Target, a DUF695 domain-containing protein from Leptospira: MKIEHPDRKNLKIQDKWTVLNGDHSGKPLVVRLNIWAASIKGHPQYSQRVGIALPLRSASEQMPDLNAVEDYLFDHAQKDNAAIIVAIVTFPDVREFTLYYNDTTQLAPLLANLQKQFPQFQFQHYLKADPEWLGYGEFQQ

Starting binder, a 64-residue minibinder: MFRLPPPSIVYLFWLVQSGATDEEIEAAIEESGIDGDFSDPPDENEAFAKLMRLLRIYRRRRRR

Modelled complex:
Amino acid sequence: MKIEHPDRKNLKIQDKWTVLNGDHSGKPLVVRLNIWAASIKGHPQYSQRVGIALPLRSASEQMPDLNAVEDYLFDHAQKDNAAIIVAIVTFPDVREFTLYYNDTTQLAPLLANLQKQFPQFQFQHYLKADPEWLGYGEFQQ
Amino acid sequence: MFRLPPPSIVYLFWLVQSGATDEEIEAAIEESGIDGDFSDPPDENEAFAKLMRLLRIYRRRRRR
């Protein structure tokens, strides 16, 4: 029996987050994970996993700017349900936002504006087809 | 139990910081299946800069 997901236009993204803490090889890993996103895992309209990563220099030195980047991405990447931010991964000297995209034609304008707004950061991004949301599933374990 | 992030820039960055060889990192890049147009960052974060260079080298070698 196939699970039907709400159509993108009817999707109501919920702010239900948890914090996962890890330590790998003596290096701390912090993941903020949207646990509501489990309810739409594998949604056929959100099959492209996108990561947006930025290198960090010092957490205390960059904290107000990092909060602003986060606010910007929530305000602009999720606009019109173009993407869903499912995780924010913090590791020593790198932060990465994990998203699942509906319309990747919106990605290039988003990244260009992000870089213009925050010239002090060098954003890098990648795409990976992930229709089963295996990447999201790795966070759930 | 600790879990690694999924195949991603942050996962590959962890490999660089853990002292993995260039060959091990390149193999992980191939296995990751991630794609992107990676730029050279400033030298302020050496491990991140190294990762971006290896990603760019890998993309060029796929054209050989």
């Amino acid at each position: 029996m196939k699970i039907e997901h709400p159509d993108r236009k009817n999707l109501k993204i919920q702010d239900k987050w948890t914090v996962l803490n890890g330590d790998h090889s003596g290096k701390p890993l912090v993941v903020r994970l949207n646990i509501w996103a489990a309810s739409i895992k594998g949604h056929p309209q959100y099959s492209q996993r996108v990561g947006i990563a930025l290198p960090l220099r010092s957490a205390s030195e960059q904290m107000p700017d990092l909060n602003a980047v986060e606010d910007y991405l929530f305000d602009h990447a999720q606009k019109d349900n173009a993407a869903i931010i499912v995780a924010i991964v913090t590791f020593p000297d790198v932060r990465e936002f994990t998203l699942y995209y509906n319309d990747t034609t919106q990605l290039a304008p988003l990244l260009a504006n992000l870089q213009k707004q925050f010239p002090q950061f060098q954003f890098q991004h990648y795409l990976k087809a992930d229709p089963e949301w295996l990447g999201y599933g790795e966070f759930q374990q | 139990m600790f879990r690694l992030p999924p195949p991603s820039i942050v996962y590959l960055f962890w490999l660089v910081q853990s002292g993995a060889t260039d060959e091990e990192i390149e193999a992980a890049i191939e296995e990751s299946g991630i794609d992107g147009d990676f730029s050279d960052p400033p030298d302020e974060n050496e491990a991140f800069a190294k990762l971006m260079r290896l990603l760019r080298i890998y993309r060029r070698r796929r054209r050989r």

The site lay mostly on the target's strands, including Leu20, Leu29, Val31, Ala53, Val89, Phe91, Val94, Glu96 and the stretch from Gln124 to Lys128, with a helical edge at Gly135, Glu138 and Phe139. The binder met it with a proline-rich N-terminal loop, its first helix, a long middle loop and its third helix. All structures and outcomes were computed, not measured, with binding judged from how the predicted complexes fitted together. Each design was made from, and compared with, the best one so far, called the incumbent.

The first design, Asp35→Pro + Asp40→His, seemed in the prediction to bind far less strongly than the incumbent. No reliable pose emerged. Binder Asp35 had formed a backbone hydrogen bond with target Leu127, whereas Asp40 had no stable contact. Proline lacks an amide hydrogen and restricts the backbone, so it may have broken that pairing, though the mutations were not separated.

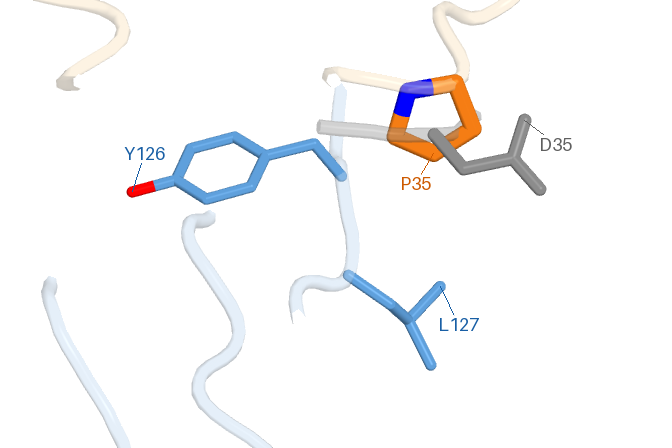
Asp35→Pro, laid onto the earlier pose, near target Tyr126 and Leu127, with the old side chain gray, the new one orange and target residues blue. The close-ups each come from a single predicted structure, whose polar contacts are dashed; the text follows the consensus of the predictions, so the two can differ.

Predicted affinity after Pro5→Asp + Ile9→Pro was greatly reduced. Binder residue 5 left target Leu29 and only grazed Glu138, a like charge. Proline at 9 still met target Ala53 and Tyr126, but lost Gln124 and the backbone hydrogen bond to Glu96. The pose shifted, and binder Pro6 came off the target's helical edge.

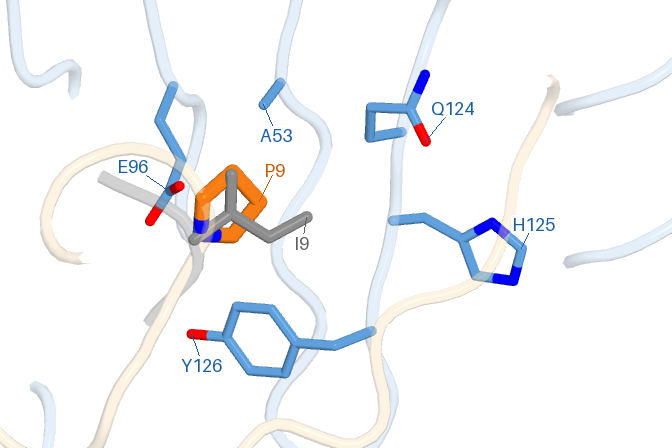
Ile9→Pro with target Ala53, Glu96, Gln124 and Tyr126.

Phe2→Tyr + Ser8→Thr was likely a large setback, by prediction. Binder Phe2 had only brushed target Gly22, and tyrosine found no lasting partner. Ser8 had rested against target Tyr126, which threonine scarcely reached. Its extra methyl group may have crowded the start of the first helix, since binder Pro6 and Ile9 also lost contacts.

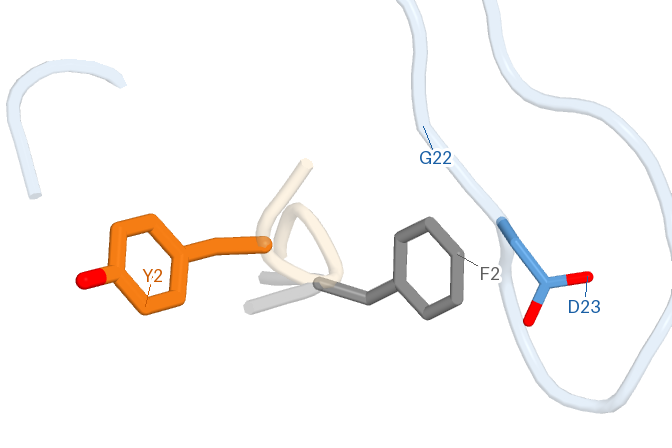
Phe2→Tyr with target Gly22 and Asp23.

In the modelled complex, Phe2→Ile was an affinity-neutral change. Isoleucine settled against target Leu20 and Val31, a chemically suitable hydrophobic patch, but the added contact brought no evident benefit.

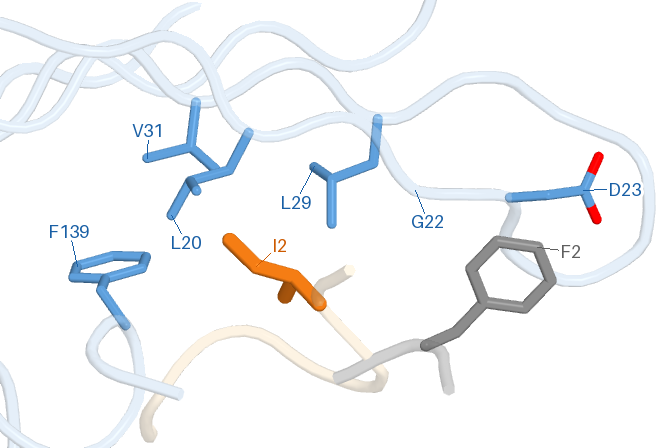
Phe2→Ile with target Leu20, Gly22, Leu29 and Val31.

The Phe2→Leu + Phe48→Leu design appeared in the model to bind less strongly than the incumbent. Leucine at 2 reached target Leu20, Asn21, Leu29 and Val31. In the binder's third helix, leucine at 48 kept target Pro55 and Val94 but no longer reached Gln124. Because a similar mutation at 2 had been neutral, the smaller side chain at 48 was the likelier cause.

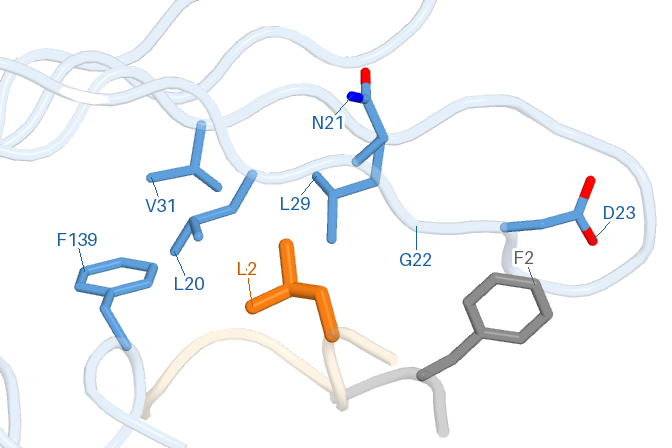
Phe2→Leu with target Leu20, Asn21, Leu29 and Val31.

After Pro6→His, computed affinity fell sharply. The proline had lain against target Gly135, Glu138 and Phe139, whereas histidine made only glancing contact with Arg49 and Glu138. New contacts by binder Phe2 and Leu4 did not compensate. The compact, rigid ring probably both fitted the helical edge and shaped the binder's loop.

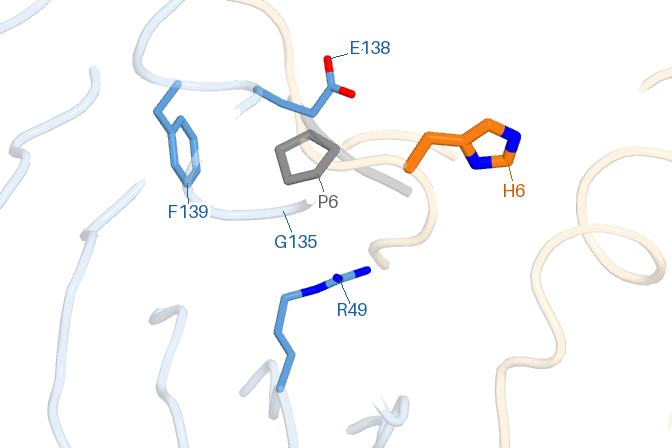
Pro6→His with target Arg49, Gly135, Glu138 and Phe139.

Phe13→Lys + Asp40→Ser was predicted to be a severe setback. The complex had no dependable pose. Binder Phe13 had covered target Phe91, Asp93 and Val94, while Asp40 had no regular partner. Replacing the ring with a flexible, charged chain was the more plausible cause, although Asp40 was never mutated alone.

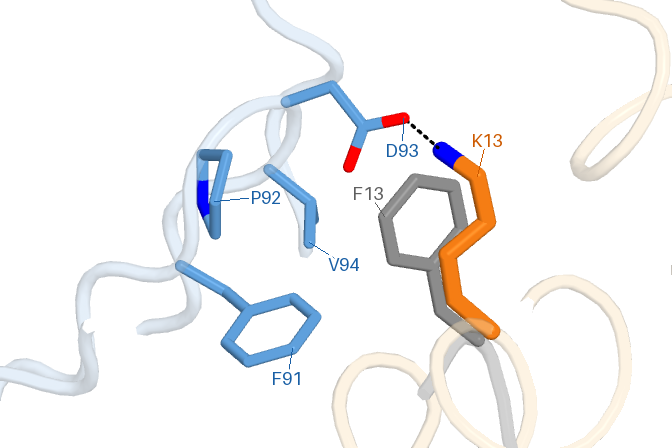
Phe13→Lys with target Phe91, Asp93 and Val94.

Phe2→Tyr + Ile9→Asn was modelled as a strongly affinity-reducing change. This time tyrosine lay against target Leu20, Leu29 and Phe139. Asparagine added a hydrogen bond to target Glu96 but gave up isoleucine's packing against Gln124 and Tyr126. The pose moved, and binder Pro6 again left the helical edge. A polar contact was apparently a poor exchange for hydrophobic bulk at 9, though the tyrosine may have contributed.

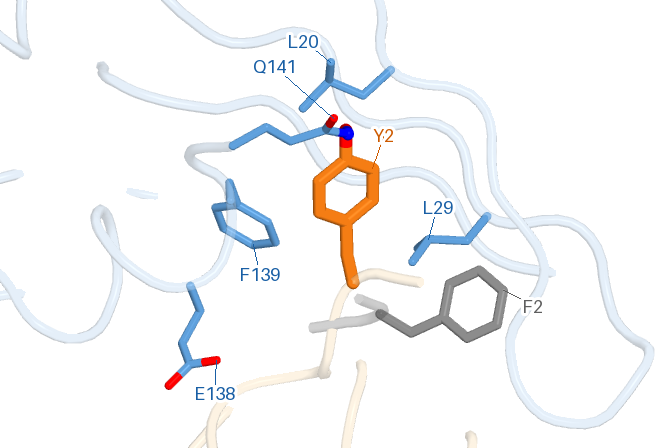
Phe2→Tyr, with the old binder laid onto the new pose, near target Leu20, Leu29 and Phe139.

The Asp43→Phe design seemed, as computed, to bind more strongly than the incumbent. The aspartate, in the binder's middle loop, had made no consistent contact. Phenylalanine lay against target Gln122 and Gln124, and binder Pro42 traded its packing on Gln122 for a backbone hydrogen bond. Glutamine presents methylene groups and a flat amide, which probably gave the ring a surface to cover. This design became the incumbent.

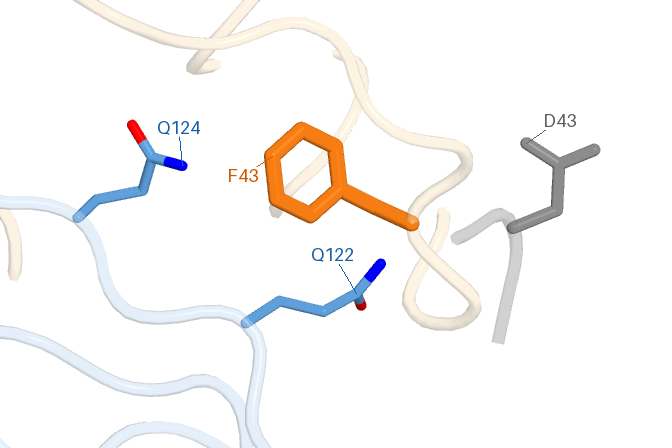
Asp43→Phe with target Gln122 and Gln124.

Expected affinity after Phe13→Met + Glu44→Ser was reduced. Methionine retained target Asp93 and Val94 but not Phe91, and serine lost the salt bridge that binder Glu44 had made with target Arg57. Either the missing ring or the missing charge could have been responsible.

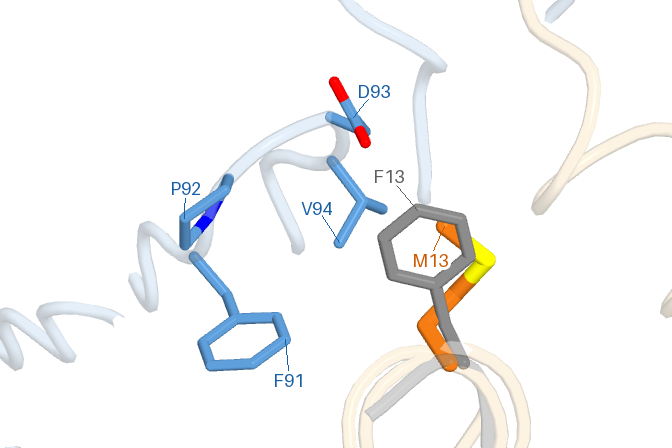
Phe13→Met with target Phe91, Asp93 and Val94.

Val10→Arg was likely a major setback, according to the model. Valine had sat among target Val89, Phe91, Val94 and Glu96. Arginine formed a salt bridge with target Glu138 and kept the backbone hydrogen bond to Glu96, but lost Phe91 and Val94, while binder Phe48 also left Val94. The long, charged chain presumably disrupted a hydrophobic cluster suited to a small residue.

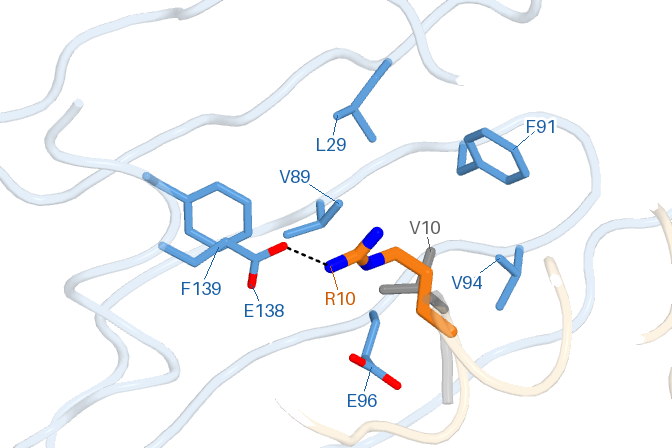
Val10→Arg with target Val89, Phe91, Val94, Glu96 and Glu138.

For the predicted complex, Phe48→His was a markedly affinity-reducing change. Histidine held target Pro55 but lost Val94 and Gln124. Binder Phe13 also slipped off target Phe91, and binder Ser39 lost its backbone hydrogen bond to Gln124. Together with the leucine result, this suggested that position 48 needed both size and hydrophobicity.

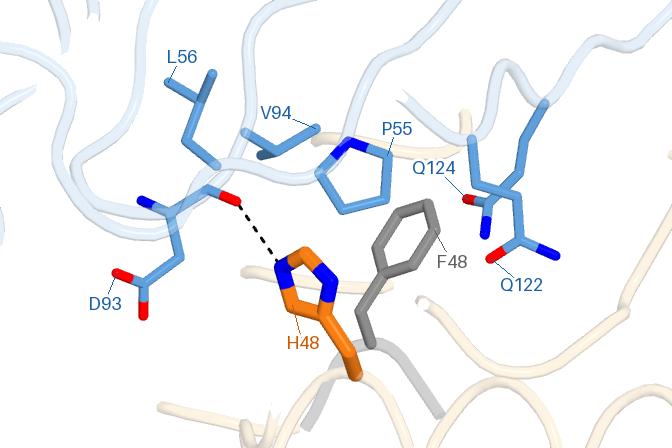
Phe48→His with target Pro55, Val94 and Gln124.

The Pro7→Ser + Phe13→Tyr design was computed to bind more strongly than the incumbent. Serine kept the backbone hydrogen bond to target Arg49, added a side-chain bond to it and touched Lys128. Tyrosine lost target Phe91 but stayed on Asp93 and Val94, and now hydrogen-bonded to Asp93. The binder's N-terminal loop also rearranged, with Arg3 pairing with the backbone of target Glu138 as Pro6 left Gly135 and Phe139. Both hydroxyls had found polar partners, so neither could be credited alone. Both mutations were carried forward in the new incumbent.

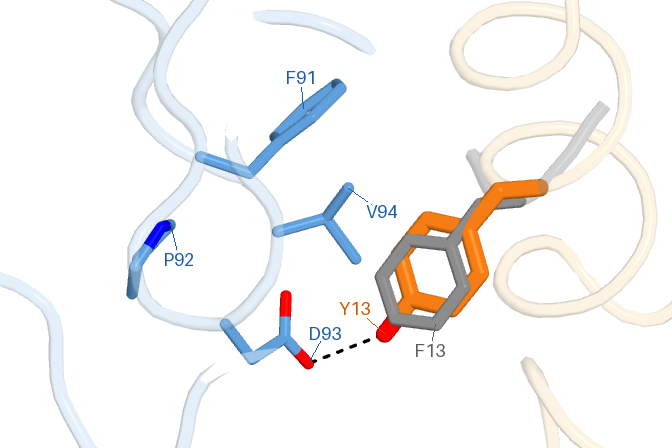
Phe13→Tyr with target Phe91, Asp93 and Val94.

Modelled affinity after Phe2→Pro + Ile9→Met was essentially unchanged. Binder Phe2 by now lay on the patch around target Leu20, Val31 and Phe139, and proline kept most of this, losing Leu29. Methionine preserved the packing on target Ala53, Gln124 and Tyr126, lost His125 and regained a backbone hydrogen bond to Glu96. Another sizeable hydrophobic chain thus seemed acceptable at 9. The incumbent was retained.

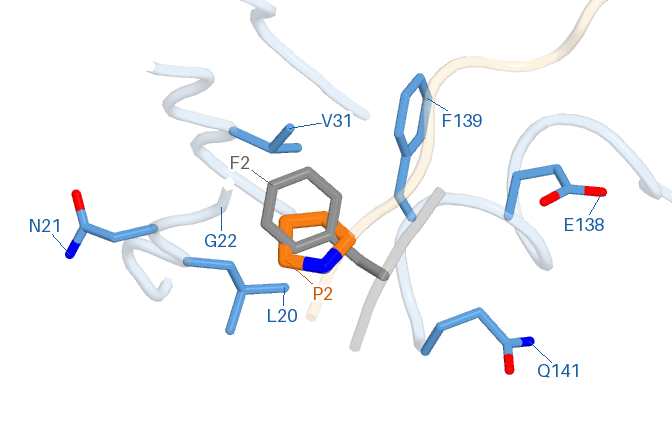
Phe2→Pro with target Leu20, Asn21, Val31 and Phe139.

Asp35→Glu was predicted to make little difference. The backbone hydrogen bond with target Leu127 persisted, as expected of a contact that did not involve the side chain. The mutation was not kept.

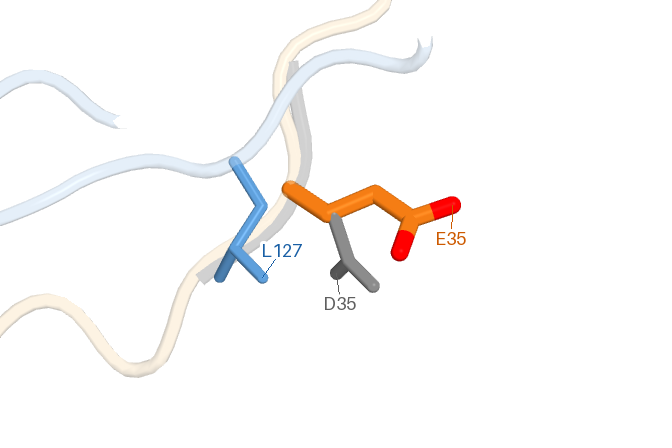
Asp35→Glu with target Leu127.

In the computed complex, Tyr13→Arg was a steeply affinity-reducing change. Arginine formed a salt bridge with target Asp93 but gave up the ring's packing on Asp93 and Val94, and binder Ser7 lost its backbone bond to target Arg49. With the lysine and methionine designs, this suggested that an aromatic ring mattered more at 13 than complementary charge.

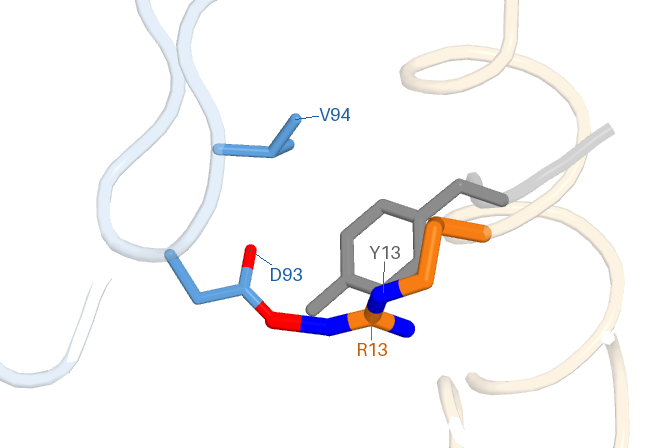
Tyr13→Arg with target Asp93 and Val94.

The Gln17→Leu + Pro41→Ala design seemed in the prediction to bind about as strongly as the incumbent. Leucine exchanged a hydrogen bond to target Asp93 for packing against Lys27. Alanine barely reached target Gln122, although binder Pro42 gained a backbone hydrogen bond to it. These small gains and losses may have cancelled, and neither mutation was kept.

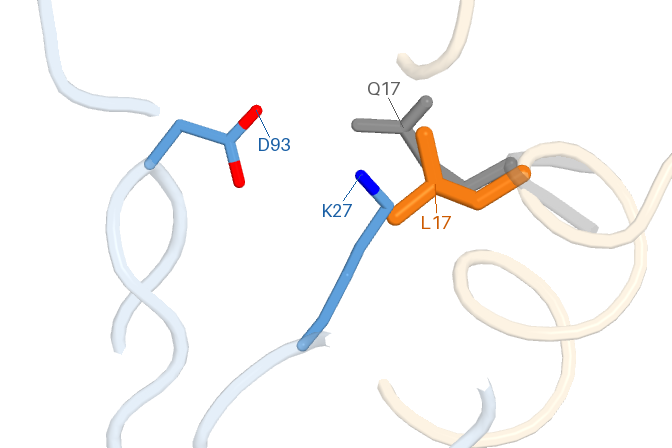
Gln17→Leu with target Lys27 and Asp93.

The best design overall carried Pro7→Ser + Phe13→Tyr + Asp43→Phe. It was predicted to bind far better than the starting binder, with a confidently modelled interface.

Final binder: MFRLPPSSIVYLYWLVQSGATDEEIEAAIEESGIDGDFSDPPFENEAFAKLMRLLRIYRRRRRR

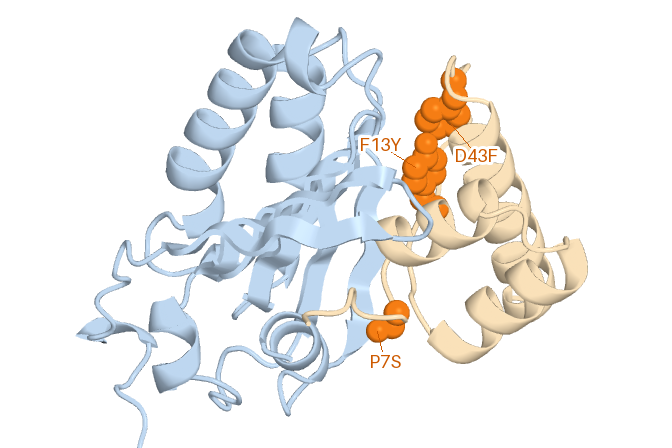
The final complex, with the target pale blue, the binder pale orange and the side chains that differ from the start as orange spheres.

Taken together, the predictions favored hydrophobic coverage of the target's strands, edged by hydrogen bonds. The binder did best with isoleucine or methionine at 9 against target Ala53 and Tyr126, a small hydrophobic residue at 10 against Val89 and Phe91, and an aromatic ring at 13 over Asp93 and Val94. Phenylalanines at binder positions 43 and 48 covered target Pro55 and Gln124 and their neighbours. Serine at 7 and tyrosine at 13 were favored as a pair, bonding to target Arg49 and Asp93. The models also favored keeping proline at binder position 6 and a backbone at 35 able to pair with target Leu127, while positions 2, 17 and 41 tolerated some variation. They disfavored positive charge at 10 or 13 even when it made a salt bridge, histidine at 6 or 48 and, on the less certain evidence of paired mutations, threonine at 8, asparagine at 9, leucine at 48 and proline at 9 or 35.